Researcher: The target is a carboxypeptidase regulatory-like domain-containing protein from Planctomycetota: MASLGLFLASGCSEGPELGIVSGTVKLQGQAVPFAYVMFQPVDPPGTYGAAYTKADGTYELRFSESRNGATLGKHQVKIRTASTDEIQVEDKNTGLMVTPELPKGYQGRLEFEFDRTVASGSNAHDFDLDPTKVPKPAKTSGTRRVRRAAFLP

The starting design is a 68-residue minibinder: SLRERVDAIFAKYPDPDEAQKALSKLPPEDVEDLLEGAELTDEQEDILEHVAVLQANREVEEARRAAQ

Co-folded model of the target and the binder:
Amino acid sequence: MASLGLFLASGCSEGPELGIVSGTVKLQGQAVPFAYVMFQPVDPPGTYGAAYTKADGTYELRFSESRNGATLGKHQVKIRTASTDEIQVEDKNTGLMVTPELPKGYQGRLEFEFDRTVASGSNAHDFDLDPTKVPKPAKTSGTRRVRRAAFLP
Amino acid sequence: SLRERVDAIFAKYPDPDEAQKALSKLPPEDVEDLLEGAELTDEQEDILEHVAVLQANREVEEARRAAQ
């Protein structure tokens, strides 16, 4: 009974145990900004964590609005690069929004896949994108959409 | 209108994490309506899908705790 207050505080742990996941996304050694990183659990499948990379290519997975990370175990990781014209950052010298210098070999919106395991505690997972491997053009999932077609007048 | 609000948010927040935070204030049904019917760029759609994932994960966590 000596740690009763601590047990009550740990009752704030809602839902599944998560591992904290962070790292970098690079292409030919250069940071990839605004890439969408998804950690999709496999075996069993379930809810997933995701994040966008910052201008410096770093990311930290978010699971919900209040919790970071991903569930423990094996994940299929999907990384989508953004279309070049959608990448804007503030130029520190001018304060204007500009498209930054992108990695050599950047080819716009593509989707890459990796396998990673998430353990309890902190996990560092870095990704080196290789466009010469057969990357899939990122699907325009919203264009195919689940079914607003049944709604159309 | 919902579309005008969403357009203003995307214009104000080119950083997708900041856009996601602002869009998370929308009710889940509005997020779903945008994803089902709105004309969005691929990146805007990804951001809204991210919002939907975060909202859904919160609901799953709450339902799982309620069942335990």

How does it sit?

Modeller: Every structure and outcome here is computed, and none is measured. The binder lays its fourth helix across the target. At one end, binder D42, E43 and D46 pair with target R109. Midway, binder I47 and H50 meet target Y52, and farther along, binder L54 and N57 lie against the target's loop around F63. A separate binder patch, from P14 to Q20, reaches target M97, F34, Y52, K54 and R62.

Researcher: Taking that as the working design, is the binder predicted to attach better with the mutation A56S?

Modeller: No, about as before. Position 56 is in the fourth helix, and neither alanine nor serine keeps contact with the target, so the added hydroxyl has no partner there. A56 stays.

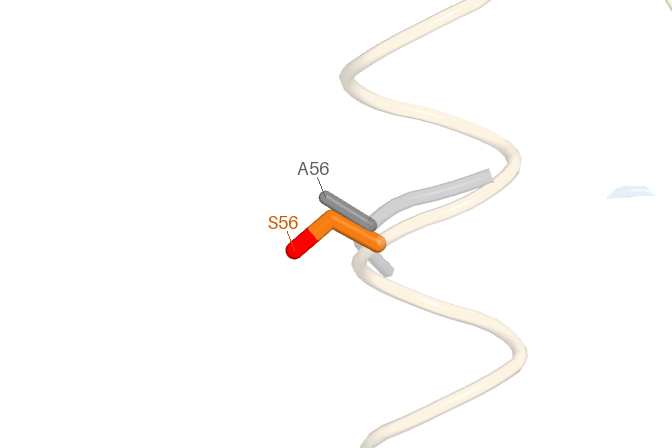
Binder A56S, with no target residue near enough to draw; close-ups show old side chains in gray, new ones in orange and target residues in blue. Each close-up shows one of several predicted models, with close polar atoms joined by dashes; the discussion ignores those that don't recur across predictions.

Researcher: Could H50D/N57T weaken the predicted interaction?

Modeller: Yes, it likely weakens it. Binder H50 nestles among target Y36, A50 and Y52, while binder N57 hydrogen-bonds to the backbone of target Y48 and F63. The shorter replacements keep none of this, and the binder adopts a different pose. Either mutation could be responsible, and neither is kept.

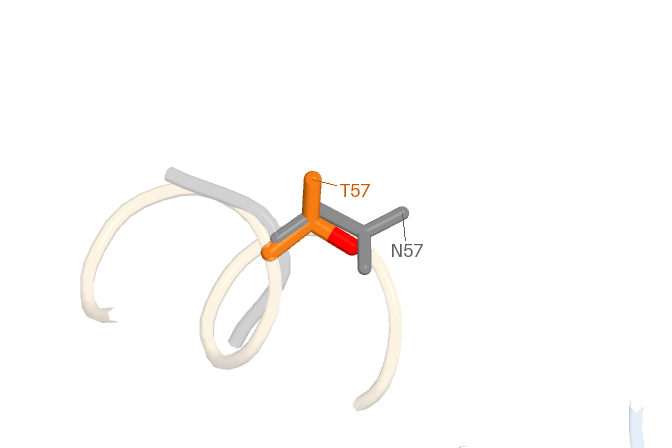
Binder N57T, with the old binder laid onto the new pose and no target residue near enough to draw.

Researcher: Which direction does the predicted affinity move with I47L/V60K?

Modeller: Upward. Leucine at 47 keeps isoleucine's contact with target Y52, including the backbone hydrogen bond, while lysine at 60 gives up valine's contact with target T47. Binder D46 gains contact with target Y36, but salt bridges to target K54 and R67 disappear. These contacts don't explain the gain, though both new residues generally suit a helix better than their branched predecessors. Both join the working design.

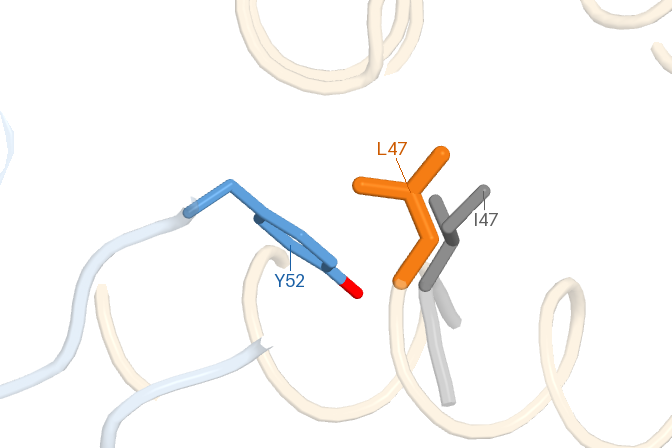
Binder I47L beside target Y52.

Researcher: Up, down or flat: how does V53I/R64F affect computed binding?

Modeller: Up. Isoleucine at 53 offers a slightly larger nonpolar side chain to the same ring, target Y48. Near the end of the binder's helix, R64 touches only target G15, whereas phenylalanine covers target E14 too. Binder E61 also regains its salt bridge with target R67. Fuller packing may be the reason, though the credit can't be divided. Both mutations are carried forward.

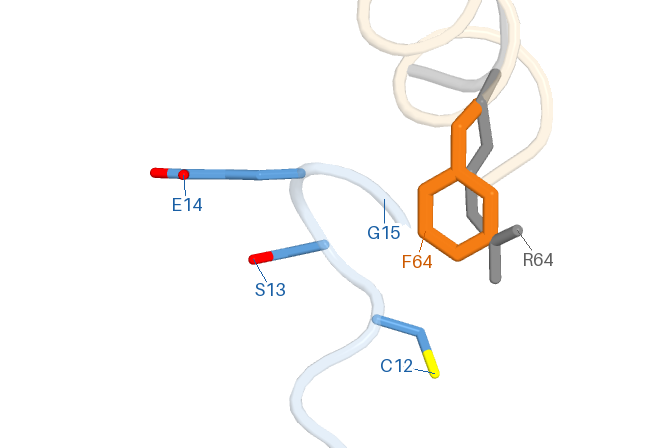
Binder R64F beside target C12, S13, E14 and G15.

Researcher: What is L54D expected to do to affinity?

Modeller: Reduce it sharply. Binder L54 rests against target R62 and S64, and with aspartate there the binder cannot be placed reliably. A nearby arginine might seem to invite an acid, but this spot probably needs nonpolar bulk, and shielding a carboxylate from water is costly. L54 stays.

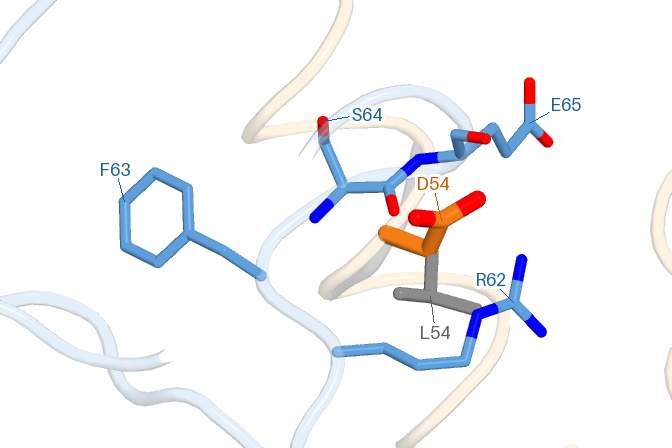
Binder L54D, laid onto the earlier pose, beside target R62, F63, S64 and E65.

Researcher: Is F64Y a predicted gain, loss or neutral change for binding?

Modeller: Neutral. The binder's ring moves from target E14 and G15 to target S13 and E14, and binder E45 picks up a salt bridge with target R144. Either aromatic ring seems to serve against this loop, with no evident benefit from the hydroxyl. The working design keeps F64.

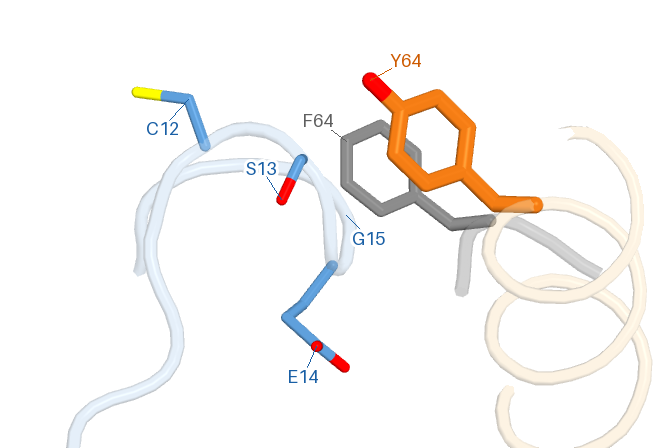
Binder F64Y beside target C12, S13, E14 and G15.

Researcher: Does the modelled binder attach better after E32L/E43K?

Modeller: No, far less well, and its position becomes uncertain. Binder E32, in the third helix, has no lasting target contact. Binder E43 fits against target A82, S83 and E86 and hydrogen-bonds to S83, including its backbone. Lysine might look attractive beside the acidic E86, but it cannot accept hydrogen bonds as glutamate does. That makes E43K the likelier cause, without isolating it. Both are dropped.

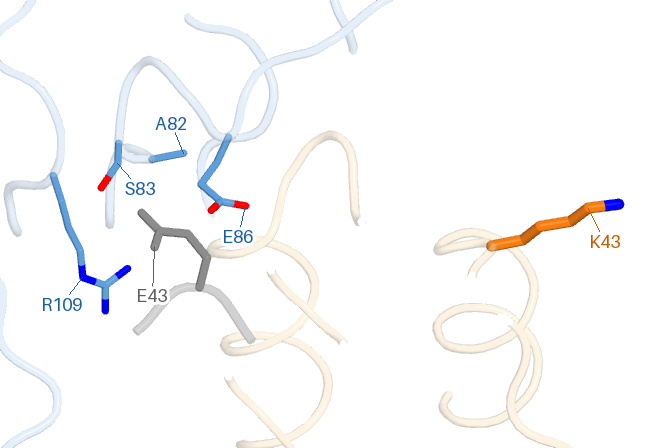
Binder E43K, laid onto the earlier pose, beside target A82, S83, E86 and R109.

Researcher: Could E43Q/N57M weaken the interaction in the predictions?

Modeller: Yes, severely, and no dependable pose emerges. Glutamine keeps the length of binder E43 but removes its charge. Methionine takes away the amide with which binder N57 hydrogen-bonds to target T47 and the backbone of Y48 and F63. Two polar sites change together, so the blame can't be assigned. Neither mutation is kept.

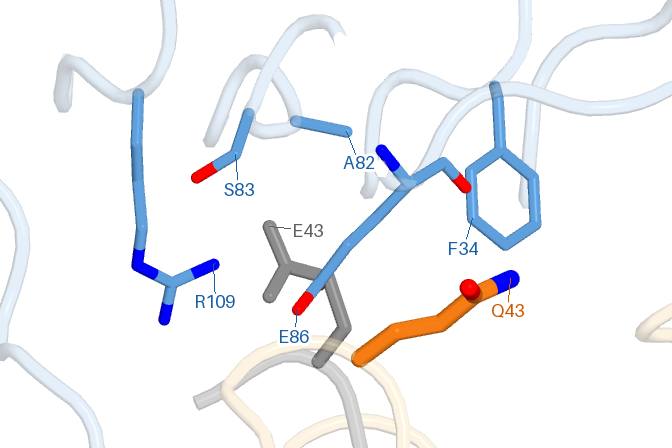
Binder E43Q with target F34, A82, S83, E86 and R109.

Researcher: Which way does the computed affinity move with D17I?

Modeller: Upward. Binder D17, in the second helix, has by now lost its original salt bridge with target K54 and only grazes target Y52. Isoleucine lies against K54, plausibly using the lysine's hydrocarbon stem in a way the acid could not. The gain comes despite lost contacts with target T140, and I17 enters the working design.

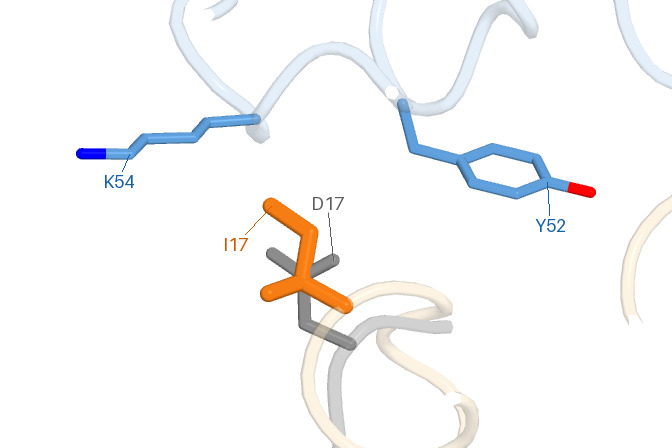
Binder D17I beside target Y52 and K54.

Researcher: Up, down or flat: what is predicted for binding with A56S on this working design?

Modeller: Flat. Binder position 56 again has no stable target contact with either side chain. Elsewhere, binder E36 gains a salt bridge with target R147 and binder E43 sits less closely against target S83, to no net effect. Alanine remains.

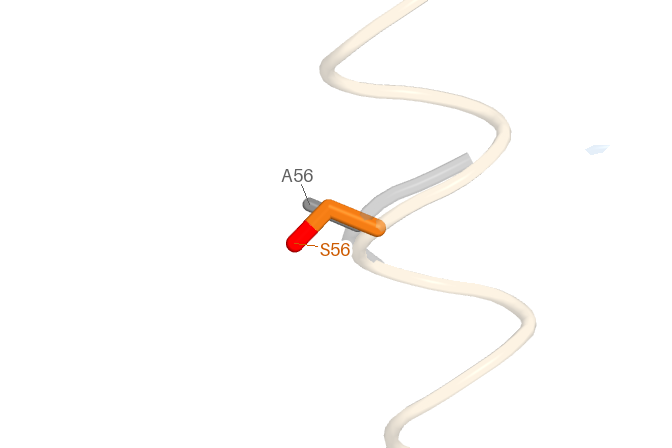
Binder A56S, with no target residue close enough to show.

Researcher: What does E32A/E45R do to the predicted affinity?

Modeller: Leaves it about where it is. Binder position 32 stays clear of the target. Binder E45, in the fourth helix, forms a salt bridge with R145 in the target's arginine-rich tail, and arginine at 45 loses that contact. The bridge therefore looks dispensable, perhaps because it is exposed to water. The working design is unchanged.

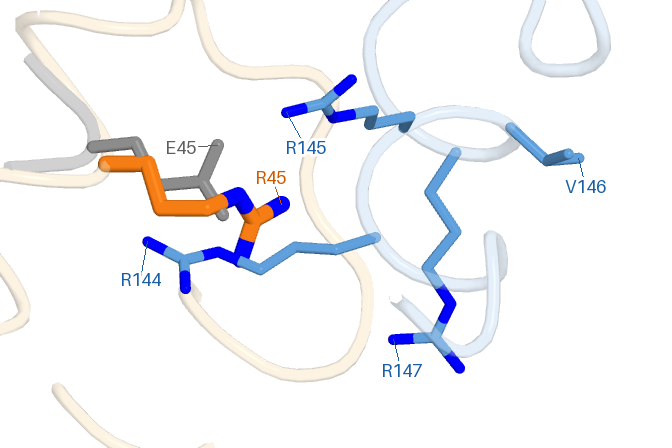
Binder E45R near target R144, R145, V146 and R147.

Researcher: Gain, loss or neutral: how does P14Y/E45D come out for modelled binding?

Modeller: A large loss. Binder P14, in a loop, touches target Q88 and M97. Tyrosine instead meets target F34 and hydrogen-bonds to the backbone of target E86. The pose shifts, with binder D15 and P16 leaving F34, and P16 also leaving target Y52. Aspartate at 45 trades target R145 for R147. The bulky ring may displace its neighbours, but this trial can't separate the mutations. Neither is adopted.

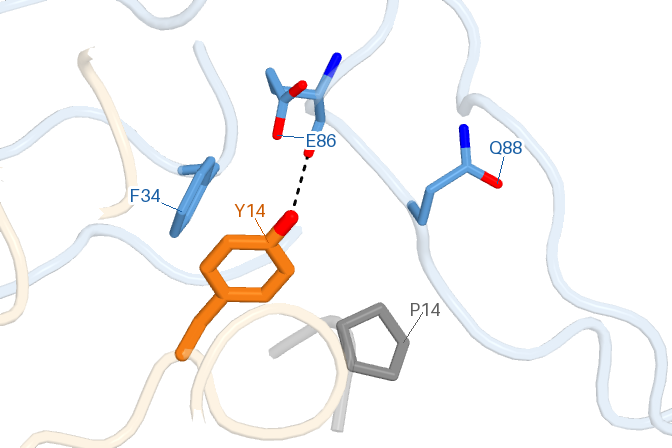
Binder P14Y with target F34, E86 and Q88, the old binder laid onto the new pose.

Researcher: Is attachment expected to improve with E45D/L47M?

Modeller: No, it is predicted to be much poorer. Aspartate at 45 swaps target R145 for a salt bridge with R144, and methionine at 47 keeps leucine's contacts with target Y52. Binder E32 and E59 even gain bridges to target R148, so the contacts don't account for the drop. Aspartate is a poorer helix former than glutamate and appears in both this variant and the previous one, which is suggestive only. E45 and L47 stay.

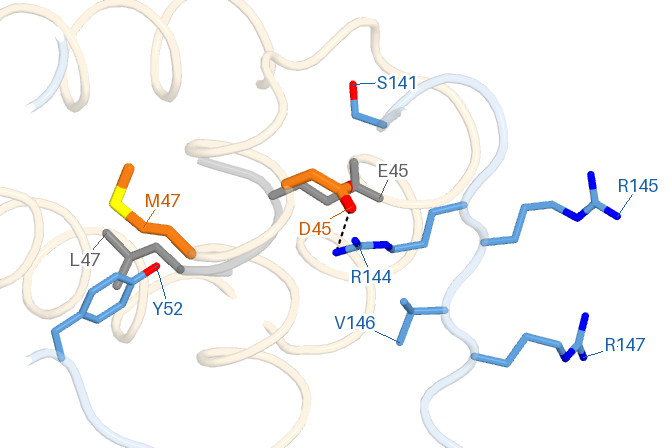
Binder E45D/L47M with target Y52, S141 and R144 through R147.

Researcher: Could E36D/L47V weaken the modelled interaction?

Modeller: Yes, it likely does. Binder E36, in the third helix, just brushes target R147 and R148, and aspartate falls short of them. Valine at 47 still meets target Y52, though with a smaller side chain. Some contacts appear elsewhere, but binder N57 leaves target S64 and binder R58 loses its bridge to target E65. Looser packing or a less stable helix might contribute. Both mutations are discarded.

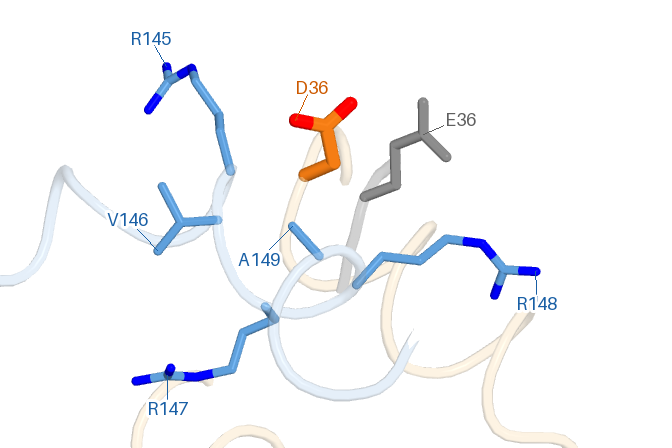
Binder E36D near target R145, V146, R147, R148 and A149.

Researcher: Where does the predicted affinity go with L34V/E43D?

Modeller: Steeply downward, with no trustworthy placement of the binder. Binder L34, in the third helix, makes no regular target contact, although replacing it could affect the fold. Binder E43 here both hydrogen-bonds to target S83 and pairs with target R109. Aspartate keeps the charge but may be too short to do both. The pair is set aside.

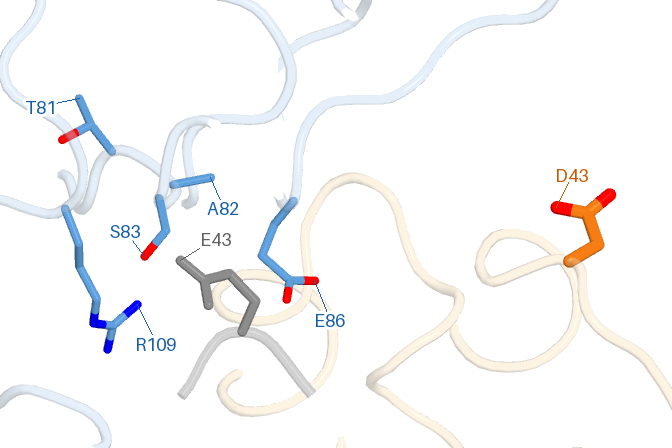
Binder E43D, laid onto the earlier pose, beside target T81, A82, S83, E86 and R109.

Researcher: Up, down or flat: how is P14K/H50F predicted to affect binding?

Modeller: Flat. Lysine at 14 touches target Q88 and M97 just as proline does. Phenylalanine at 50 loses histidine's hydrogen bond to the backbone of target A50, but keeps its contacts with Y36, A50 and Y52 and extends to target A51 and R62. Broader ring packing may make up for the bond. The working design retains P14 and H50.

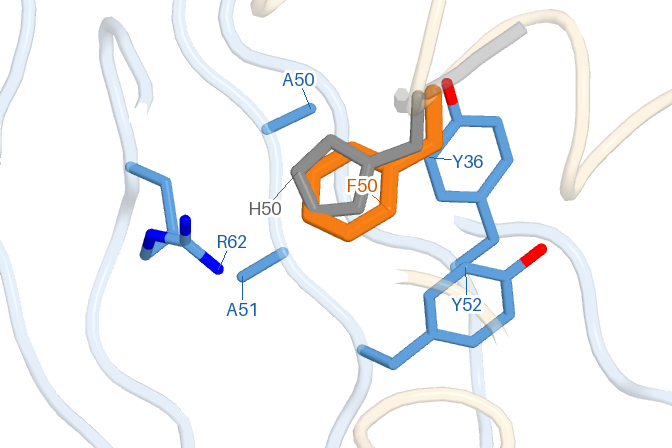
Binder H50F among target Y36, A50, A51, Y52 and R62.

Researcher: What does E43D/H50F do to the computed affinity?

Modeller: Reduces it greatly, and the pose is unresolved. Phenylalanine at binder position 50 is tolerated alongside P14K, so suspicion falls on shortening binder E43, which links target S83 and R109. Neither mutation goes forward.

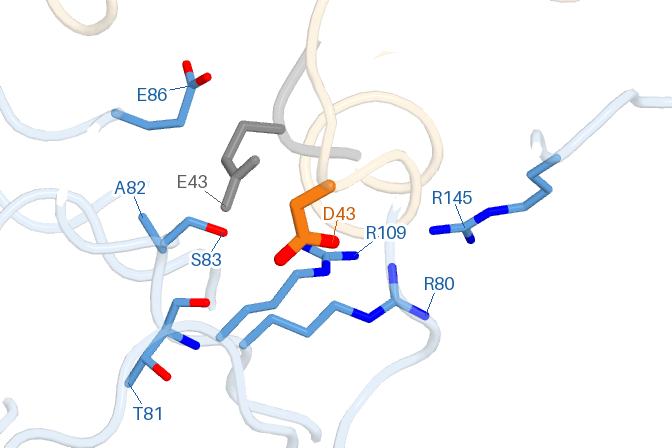
Binder E43D, laid onto the earlier pose, with target residues including R80, S83, E86 and R109.

Researcher: Is E43D alone a gain, a loss or neutral for predicted binding?

Modeller: A large loss, again without a reliable pose. Removing a single methylene from binder E43 is enough, and could by itself account for both earlier pairs containing E43D. Charge alone evidently does not suffice: the carboxylate probably needs glutamate's reach to meet target S83 and R109 together. E43 stays.

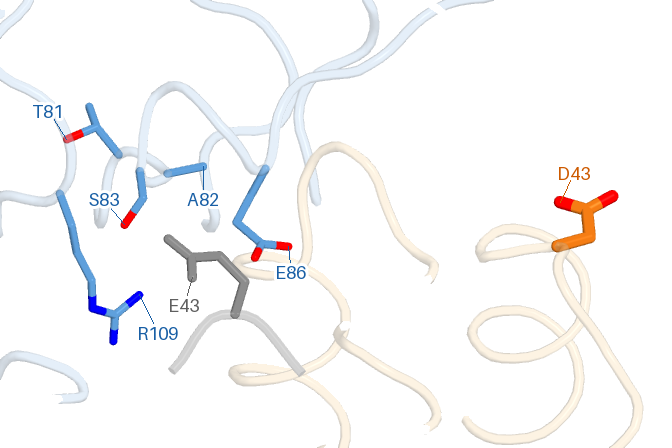
Binder E43D alone, laid onto the earlier pose, beside target T81, A82, S83, E86 and R109.

Researcher: Does E39Y/E43H make the binder attach better in the predictions?

Modeller: No, far less well, with no convincing placement. Binder E39 sits in a loop without a persistent target partner. Histidine at 43 offers neither glutamate's negative charge for target R109 nor the same geometry toward target S83. That fits the other replacements at 43, though E39Y may contribute. Both are left out.

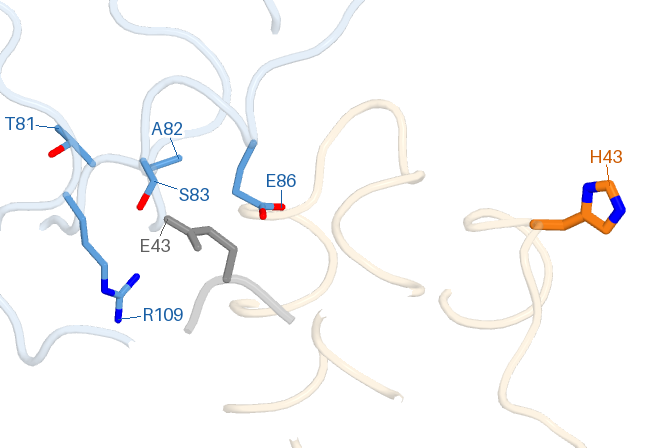
Binder E43H, laid onto the earlier pose, beside target T81, A82, S83, E86 and R109.

Researcher: Which design comes out best overall?

Modeller: The one carrying D17I/I47L/V53I/V60K/R64F. It is predicted to bind far better than the start, and its interface is modelled with confidence. Its sequence is: SLRERVDAIFAKYPDPIEAQKALSKLPPEDVEDLLEGAELTDEQEDLLEHVAILQANREKEEAFRAAQ

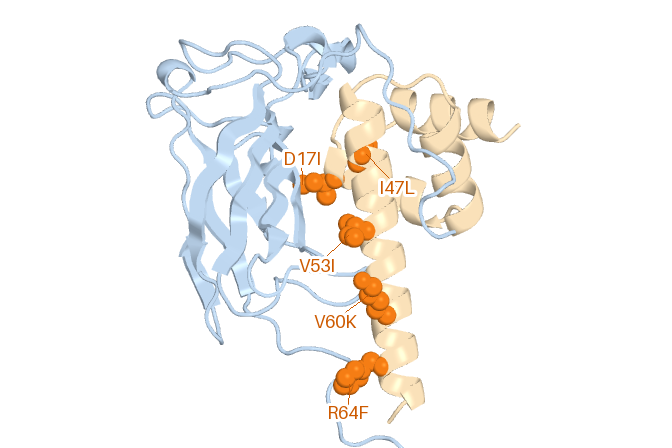
The final complex, with the target in pale blue, the binder in pale orange and side chains that differ from the start as orange spheres.

Researcher: So what does this target want from a binder?

Modeller: The predictions favor a long helix combining well-placed polar groups with nonpolar packing. The clearest needs are glutamate at binder position 43, reaching target S83 and R109, and a nonpolar side chain such as leucine at 54, against target R62 and S64. Binder D42 and D46 also pair with R109, though neither is varied here.

They favor isoleucine over aspartate at 17, beside target K54. Paired mutations give less direct support to leucine at 47 against target Y52, a histidine or phenylalanine ring at 50 by target Y36 and Y52, isoleucine at 53 on target Y48, and asparagine at 57 bonding to the target's backbone. At 64, phenylalanine and tyrosine do similarly well beside target E14, and lysine at 60 is carried without a direct contact.

They argue against aspartate at 43 or 54 and, less directly, against other replacements of E43 or N57, aspartate at 45 or 50, tyrosine at 14, and methionine or valine at 47. Extra salt bridges to the target's arginine-rich tail bring no dependable predicted gain.